The target is a bacterial CRM domain-containing protein.

Target sequence: MLTGKQKRHLRALGHSLKPIIQIGKKEIEEALINEVNAALEHHELIKVKLLESCMLDKHESSEMLARACNAQVAQILGRTFLLYRPAETPVIVLPAAAKPARAQS

Starting binder sequence: QPPIEDLSEAELDRQMAEARAAFRASVGGPRGDQDFERFAVLYELKKRRLRRRARRRRRRRRRQ

The predicted pose of the binder on its target:
Amino acid sequence: MLTGKQKRHLRALGHSLKPIIQIGKKEIEEALINEVNAALEHHELIKVKLLESCMLDKHESSEMLARACNAQVAQILGRTFLLYRPAETPVIVLPAAAKPARAQS
Amino acid sequence: QPPIEDLSEAELDRQMAEARAAFRASVGGPRGDQDFERFAVLYELKKRRLRRRARRRRRRRRRQ
């Protein structure tokens, strides 16, 4: 699970990314999941855009793709979200996890 | 209550709308994971039925 510090780092990296994955009227089906998996394997961090034709909202679609692709959501902003999944040898270097002082469940 | 597989299309749509609303209200909270799982199960059932309906239409066309 990403820490707040790690999410902030990923958001900074993702600010200028263009959305290379778009979710439209077909919503989330196997073809989209395969496309997202390939994009994550190549880029580790990607921006996804919800088209106006998509009936899923940003929380439904981000959670659904994150679980289907074993990825984590680094940001939800407007009708876009960032997905992150490190490669086996990560190219993106995350800041070290802060020592947990107060965990919330 | 009938098994989820036996829901009519109208009941499936109604329950999916309810699960969707519940998840949207509980995102980030303690019920978020549970509410999402209920929505996801209903969503997957809906997608499965749509695929089965499309296969039946293709078989009927081939009978011509």

All structures and binding outcomes here are computer predictions, not measurements.

The first design makes two substitutions in the binder, Phe23→Arg and Val41→Gln. Phe23, in the first helix, rests against the target's His59, Glu60 and Glu63, while Val41, in the second, has no lasting contact. Predicted affinity falls, and the complex cannot be modelled reliably. Losing the aromatic face may cost more than a positive charge gains near the glutamates, though Gln41 could also be responsible.

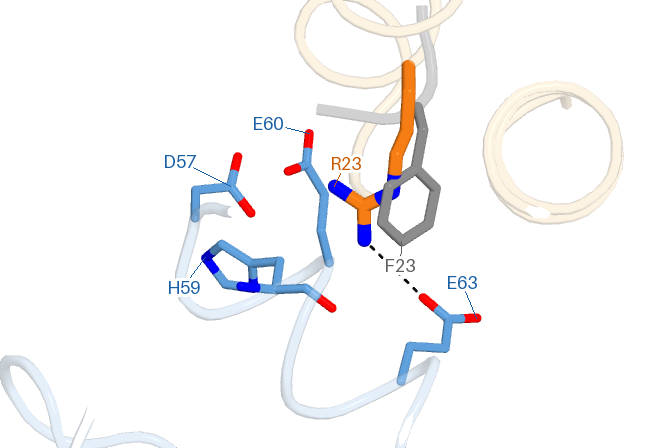
Phe23→Arg near the target's Asp57, His59, Glu60 and Glu63, with the old side chain gray, the new one orange and target residues blue. These views use one predicted model apiece and draw its polar contacts as dashes; the discussion ignores those that don't recur across predictions.

Arg24→Glu reverses a first-helix charge that forms salt bridges with the target's Asp57 and Glu60. Predicted binding is greatly reduced, with no dependable placement of the binder. A carboxylate here probably trades attraction for repulsion from both acids.

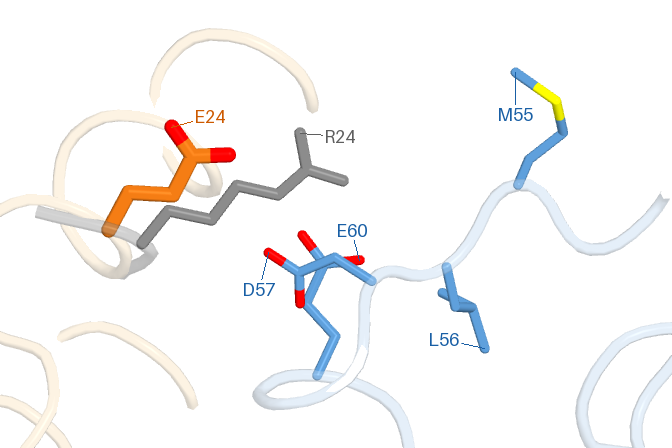
Arg24→Glu, overlaid on the earlier pose, by the target's Asp57 and Glu60.

Arg20→Trp and Tyr43→Ile come together. Arg20, in the first helix, pairs with the target's Glu60. Tyr43, in the second, lies against the target's Glu27, Leu56 and Met64 and hydrogen-bonds to Glu27 and the Ile28 backbone. The design comes out far behind in the prediction, its position uncertain. Tryptophan cannot form the salt bridge and isoleucine lacks tyrosine's reach and hydroxyl, so either could be costly.

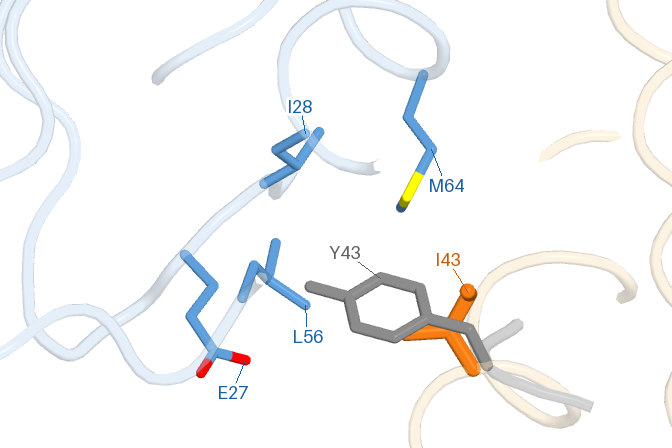
Tyr43→Ile among the target's Glu27, Ile28, Leu56 and Met64.

Phe39→Tyr adds a hydroxyl to a second-helix ring that nestles against the target's Leu56, Glu60 and Met64. This design is expected to be a weaker binder, and no clear binding mode emerges. The largely nonpolar spot may offer the hydroxyl neither room nor a partner.

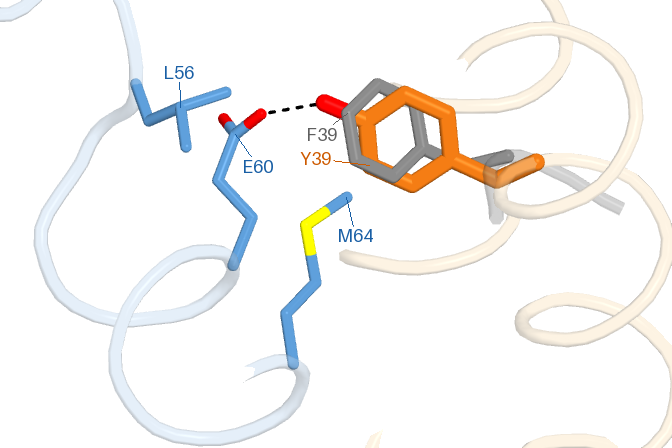
Phe39→Tyr beside the target's Leu56, Glu60 and Met64.

Phe39→Asp replaces the same ring with a short acid. Predicted affinity falls sharply, and again the arrangement is unresolved. Aspartate would give up the hydrophobic contact and place a negative charge near the target's Glu60, which may be why it fares worse than tyrosine.

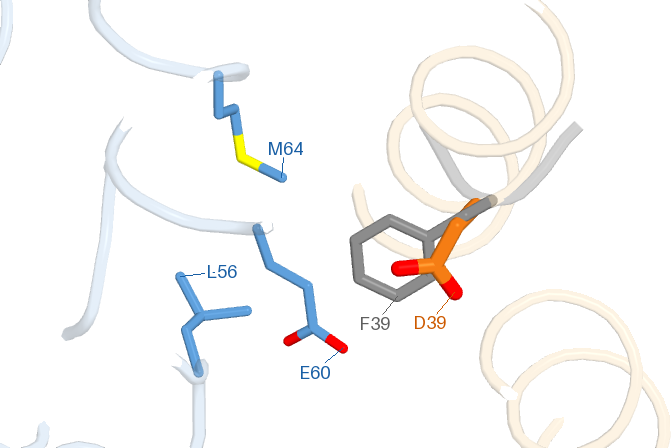
Phe39→Asp, overlaid on the earlier pose, with the target's Leu56, Glu60 and Met64.

One turn earlier in that helix, Phe36→Met changes a residue lying across the target's Glu63, Met64 and Arg67. Predicted binding is reduced, without a trustworthy model of the complex. Methionine is also hydrophobic, so the loss suggests that a broad, rigid ring covers this helical surface better than a flexible chain.

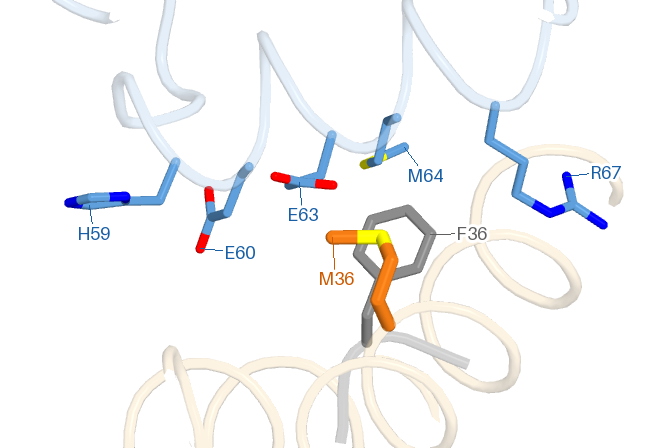
Phe36→Met facing the target's Glu60, Glu63, Met64 and Arg67.

Met16→Phe alters a first-helix residue that makes no consistent contact with the target. Predicted affinity rises, and this becomes the best design so far. Phe16 makes no consistent contact either, but binder Arg20 gains a hydrogen bond to the backbone of target Met55, while binder Lys47 stops leaning on target Glu29. The benefit may be indirect, through how the helix sits, and the contacts do not settle it.

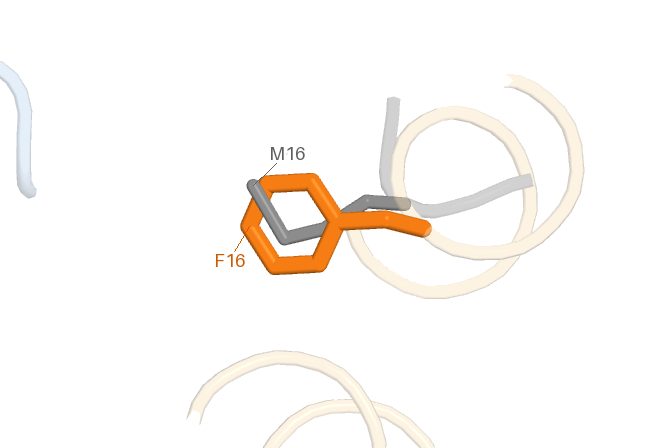
Met16→Phe, with no target residue near enough to be drawn.

With Phe16 retained, the next design tries Arg20→Tyr and Tyr43→Arg. Arg20 now holds both the target's Glu60 and its Met55 backbone, and Tyr43 still spans the target's Glu27, Ile28, Leu56 and Met64. A much weaker binder is expected, with no settled pose. Arginine could suit Glu27 but seems a poor match for the nonpolar residues beside it, and tyrosine at 20 forfeits the salt bridge. The two effects cannot be separated.

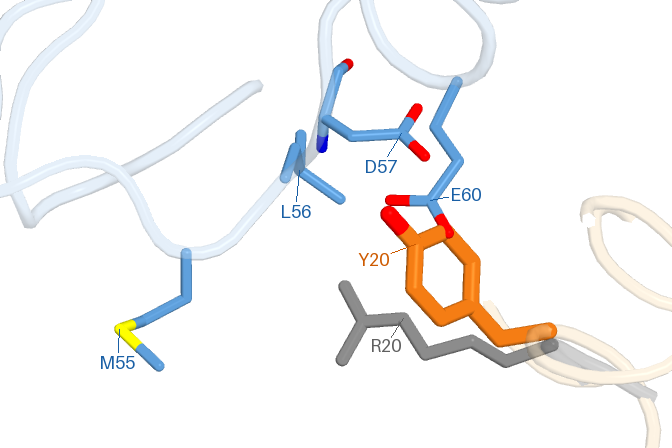
Arg20→Tyr, overlaid on the earlier pose, near the target's Met55, Asp57 and Glu60.

Phe23→Tyr is paired with Arg61→Glu. Phe23 touches the target's His59 and Glu60, whereas Arg61, near the binder's C-terminus, has no regular partner. The design comes out ahead in the prediction, and both substitutions are carried forward. Tyr23 stays against Glu60 and hydrogen-bonds to the His59 backbone, while Glu61 remains out of contact. Keeping the ring and adding a hydroxyl is a plausible explanation, though the distant charge reversal may contribute.

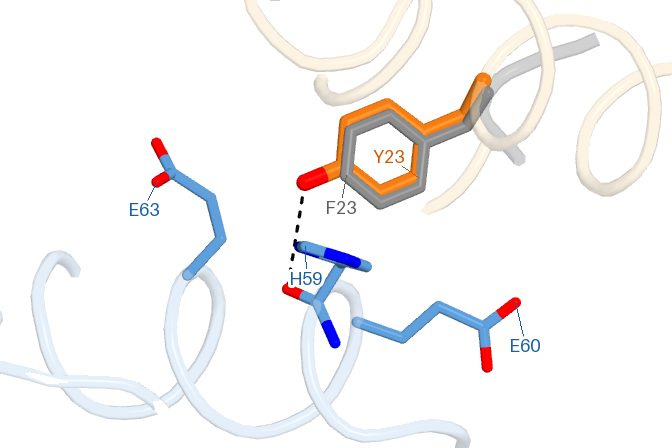
Phe23→Tyr beside the target's His59, Glu60 and Glu63.

Glu37→Arg and Lys47→Arg change two second-helix residues that form salt bridges, with the target's Arg67 and Glu27 respectively. Predicted binding is essentially unchanged, so neither is kept. Arg47 pairs with both Glu27 and Glu29 and hydrogen-bonds to the backbone of target Lys26, but Arg37 puts a like charge near Arg67. A gain and a loss may cancel, or both may matter little.

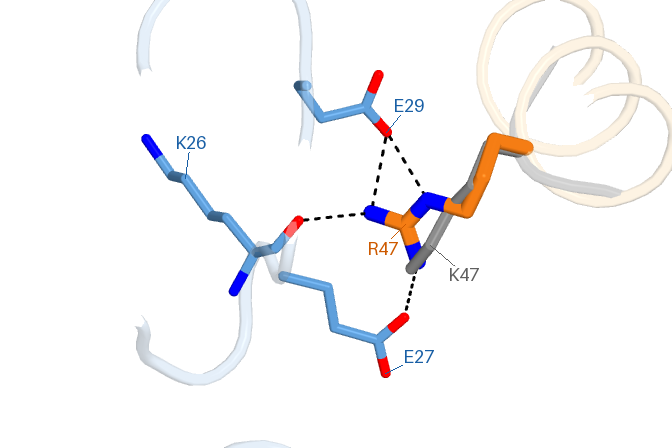
Lys47→Arg with the target's Lys26, Glu27 and Glu29.

Arg20→Leu and Arg24→Glu remove both arginines that pair with the target's Glu60, one also bonded to its Met55 backbone and the other to its Asp57. Predicted affinity falls steeply, leaving the binder's position in doubt. Glu24 was very damaging alone and could account for this, so little is learned about Leu20.

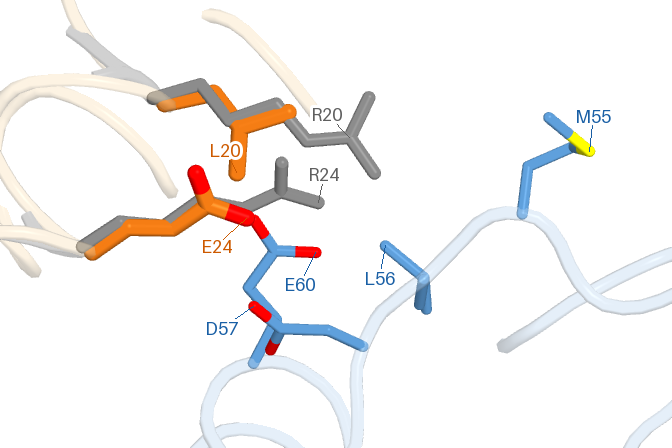
Arg20→Leu and Arg24→Glu, overlaid on the earlier pose, by the target's Met55, Asp57 and Glu60.

Phe36→Tyr and Tyr43→Phe add a hydroxyl to one ring and take it from another. Phe36 covers the target's Glu63, Met64 and Arg67, and Tyr43 hydrogen-bonds to its Glu27 and Ile28 backbone. In the prediction this design lands far behind and lacks a credible pose. Phe43 cannot make those side-chain hydrogen bonds, a likely cost, but Tyr36 may also fit poorly.

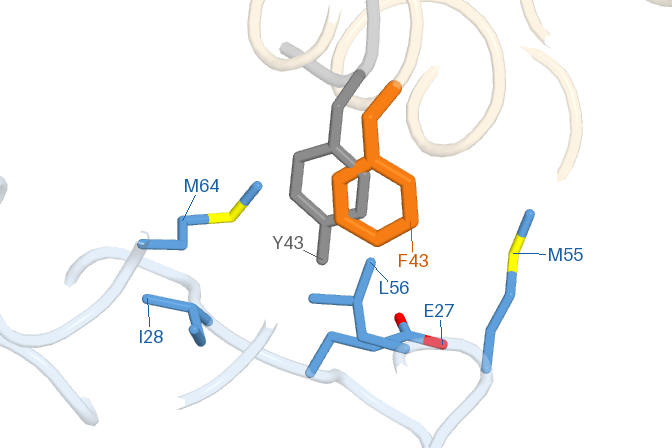
Tyr43→Phe among the target's Glu27, Ile28, Leu56 and Met64.

Next come Asp33→Leu and Phe39→Ser. Asp33, early in the second helix, pairs with the target's Arg67 while sitting near the like-charged Glu63, and Phe39 contacts the target's Glu60 and Met64. Predicted binding is much reduced, and the model finds no convincing fit. Any relief from repulsion is probably outweighed by losing the salt bridge, the hydrophobic bulk at 39, or both.

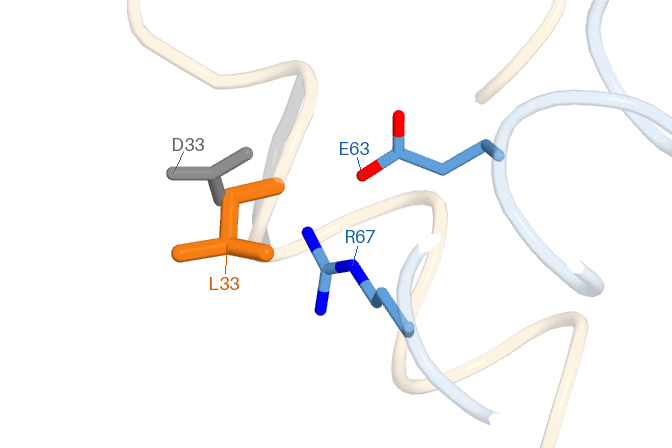
Asp33→Leu, overlaid on the earlier pose, near the target's Glu63 and Arg67.

Phe39→His and Tyr43→Leu replace neighbouring rings that both touch the target's Met64, the second also bonding to its Glu27 and Ile28. This is expected to be a far weaker binder, and its orientation is undetermined. Histidine makes position 39 more polar and leucine removes the hydroxyl at 43, and either could explain the drop.

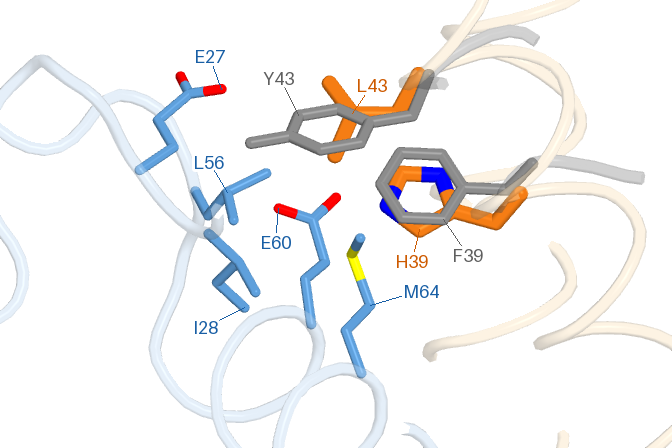
Phe39→His and Tyr43→Leu with the target's Glu27, Ile28, Leu56, Glu60 and Met64.

Glu44→Gln neutralizes a second-helix residue with no persistent target contact. Predicted affinity falls. Gln44 only grazes the target's Ile28, Ile33 and Met64, while binder Tyr23 loses its hydrogen bond to target His59 and binder Val27 loses touch with the same residue. A small shift of the binder may be involved, but the local contacts offer no clear cause.

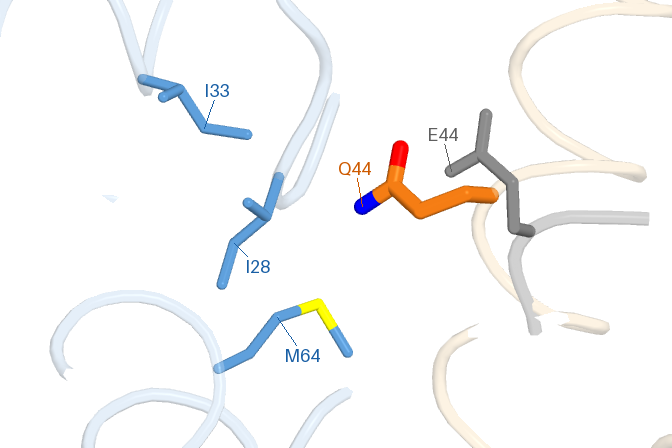
Glu44→Gln near the target's Ile28, Ile33 and Met64.

Arg20→Gln is combined with Phe39→Ile. Arg20 binds the target's Glu60 and Met55 backbone, and Phe39 rests on its Glu60 and Met64. Predicted binding is improved, making this the best design so far. Gln20 keeps the backbone hydrogen bond and replaces the salt bridge with a hydrogen bond to Glu60, which Ile39 also touches. Binder Tyr43 now presses against target Ile28 and Met55, and binder Lys46 reaches Met55 too. In exchange, the binder loses Tyr23's hydrogen bond and Val27's contact with His59, along with Arg24's salt bridge to Glu60. A smaller but still nonpolar residue at 39 may let the second helix settle closer, although neither substitution is tested alone.

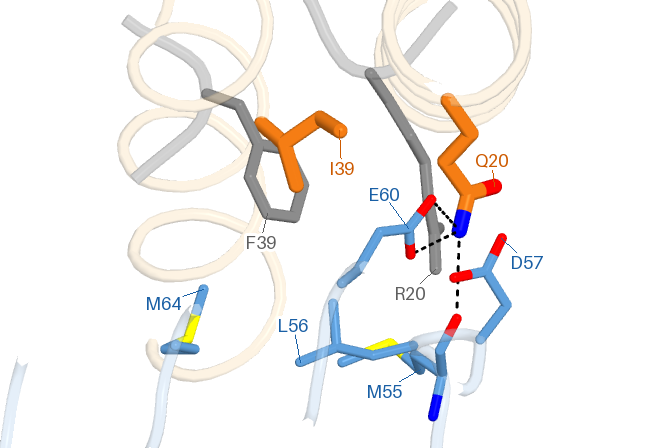
Arg20→Gln and Phe39→Ile by the target's Met55, Leu56, Glu60 and Met64.

On that background come Arg24→Glu and Ile39→Val. Arg24 now only brushes the target's Asp57, and Ile39 leans on its Glu60. The design comes out well behind in the prediction, a large loss with no reliable pose. An acid at 24 may be repelled even where arginine makes little contact, and valine may be too short.

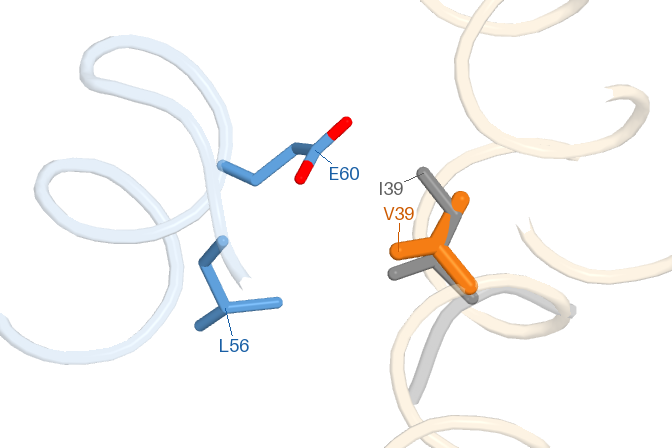
Ile39→Val, overlaid on the earlier pose, with the target's Leu56 and Glu60.

Lys46→Arg keeps the charge of a second-helix residue lying against the target's Met55. Predicted affinity falls heavily. Arg46 forms a salt bridge with target Glu27 instead, and binder Arg24 and Val27 recover contacts with the target's Asp57, Glu60 and His59. However, binder Gln20 and Tyr43 lose their hold on Met55, and binder Lys47 no longer rests on Glu27. The contacts around Met55 appear to be worth more than the added salt bridges.

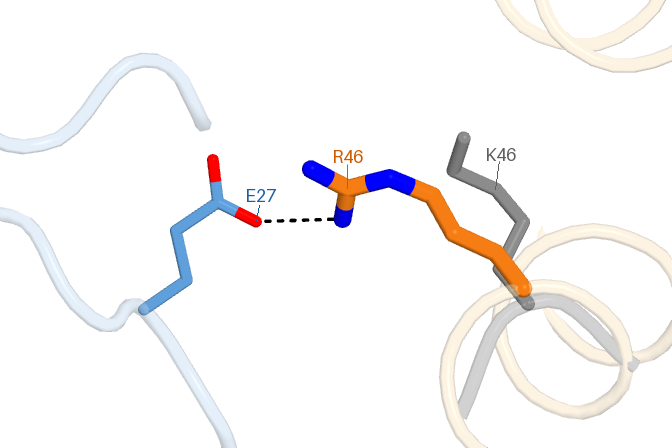
Lys46→Arg beside the target's Glu27, with the old binder overlaid on the new pose.

The best design overall carries Met16→Phe, Arg20→Gln, Phe23→Tyr, Phe39→Ile and Arg61→Glu. It is expected to be a much stronger binder than the start, and its interface is modelled with confidence.

Final binder sequence: QPPIEDLSEAELDRQFAEAQAAYRASVGGPRGDQDFERIAVLYELKKRRLRRRARRRRRRERRQ

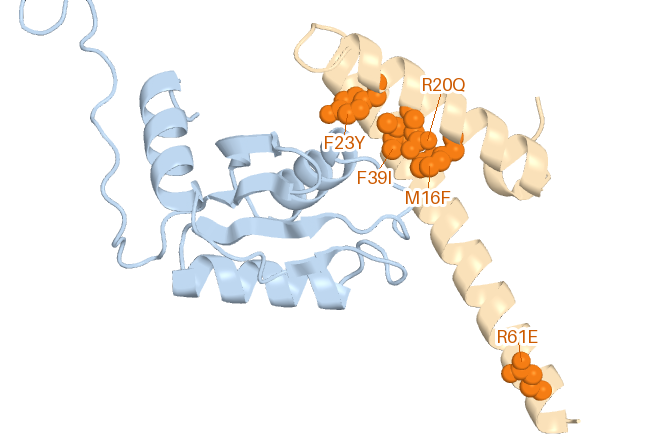
The final complex, with the target pale blue, the binder pale orange and the side chains that differ from the start as orange spheres.

The predictions favor a binder that covers the target's Met55, Leu56 and Met64 and offers polar partners to the charges around them. Binder Tyr43 looks central, combining ring packing with hydrogen bonds to target Glu27 and Ile28. Every design replacing it falls far behind in the prediction, though always alongside another substitution. Position 36 favors phenylalanine over methionine, 39 a sizeable nonpolar side chain, and 23 apparently an aromatic ring against the target's His59 and Glu60. Position 20 suits a hydrogen-bond donor that reaches both Glu60 and the Met55 backbone, and it need not be charged. In the final model, binder Phe16 touches Leu56, while Lys46 and Leu50 cover Met55. At the edges, binder Asp33 and Glu37 pair with target Arg67, and binder Lys47 and Arg51 with target Glu29.

The predictions argue against an acid at binder position 24, polar groups at 39, glutamine in place of Glu44 and arginine at 46, where a new salt bridge comes with lost contacts around the target's Met55.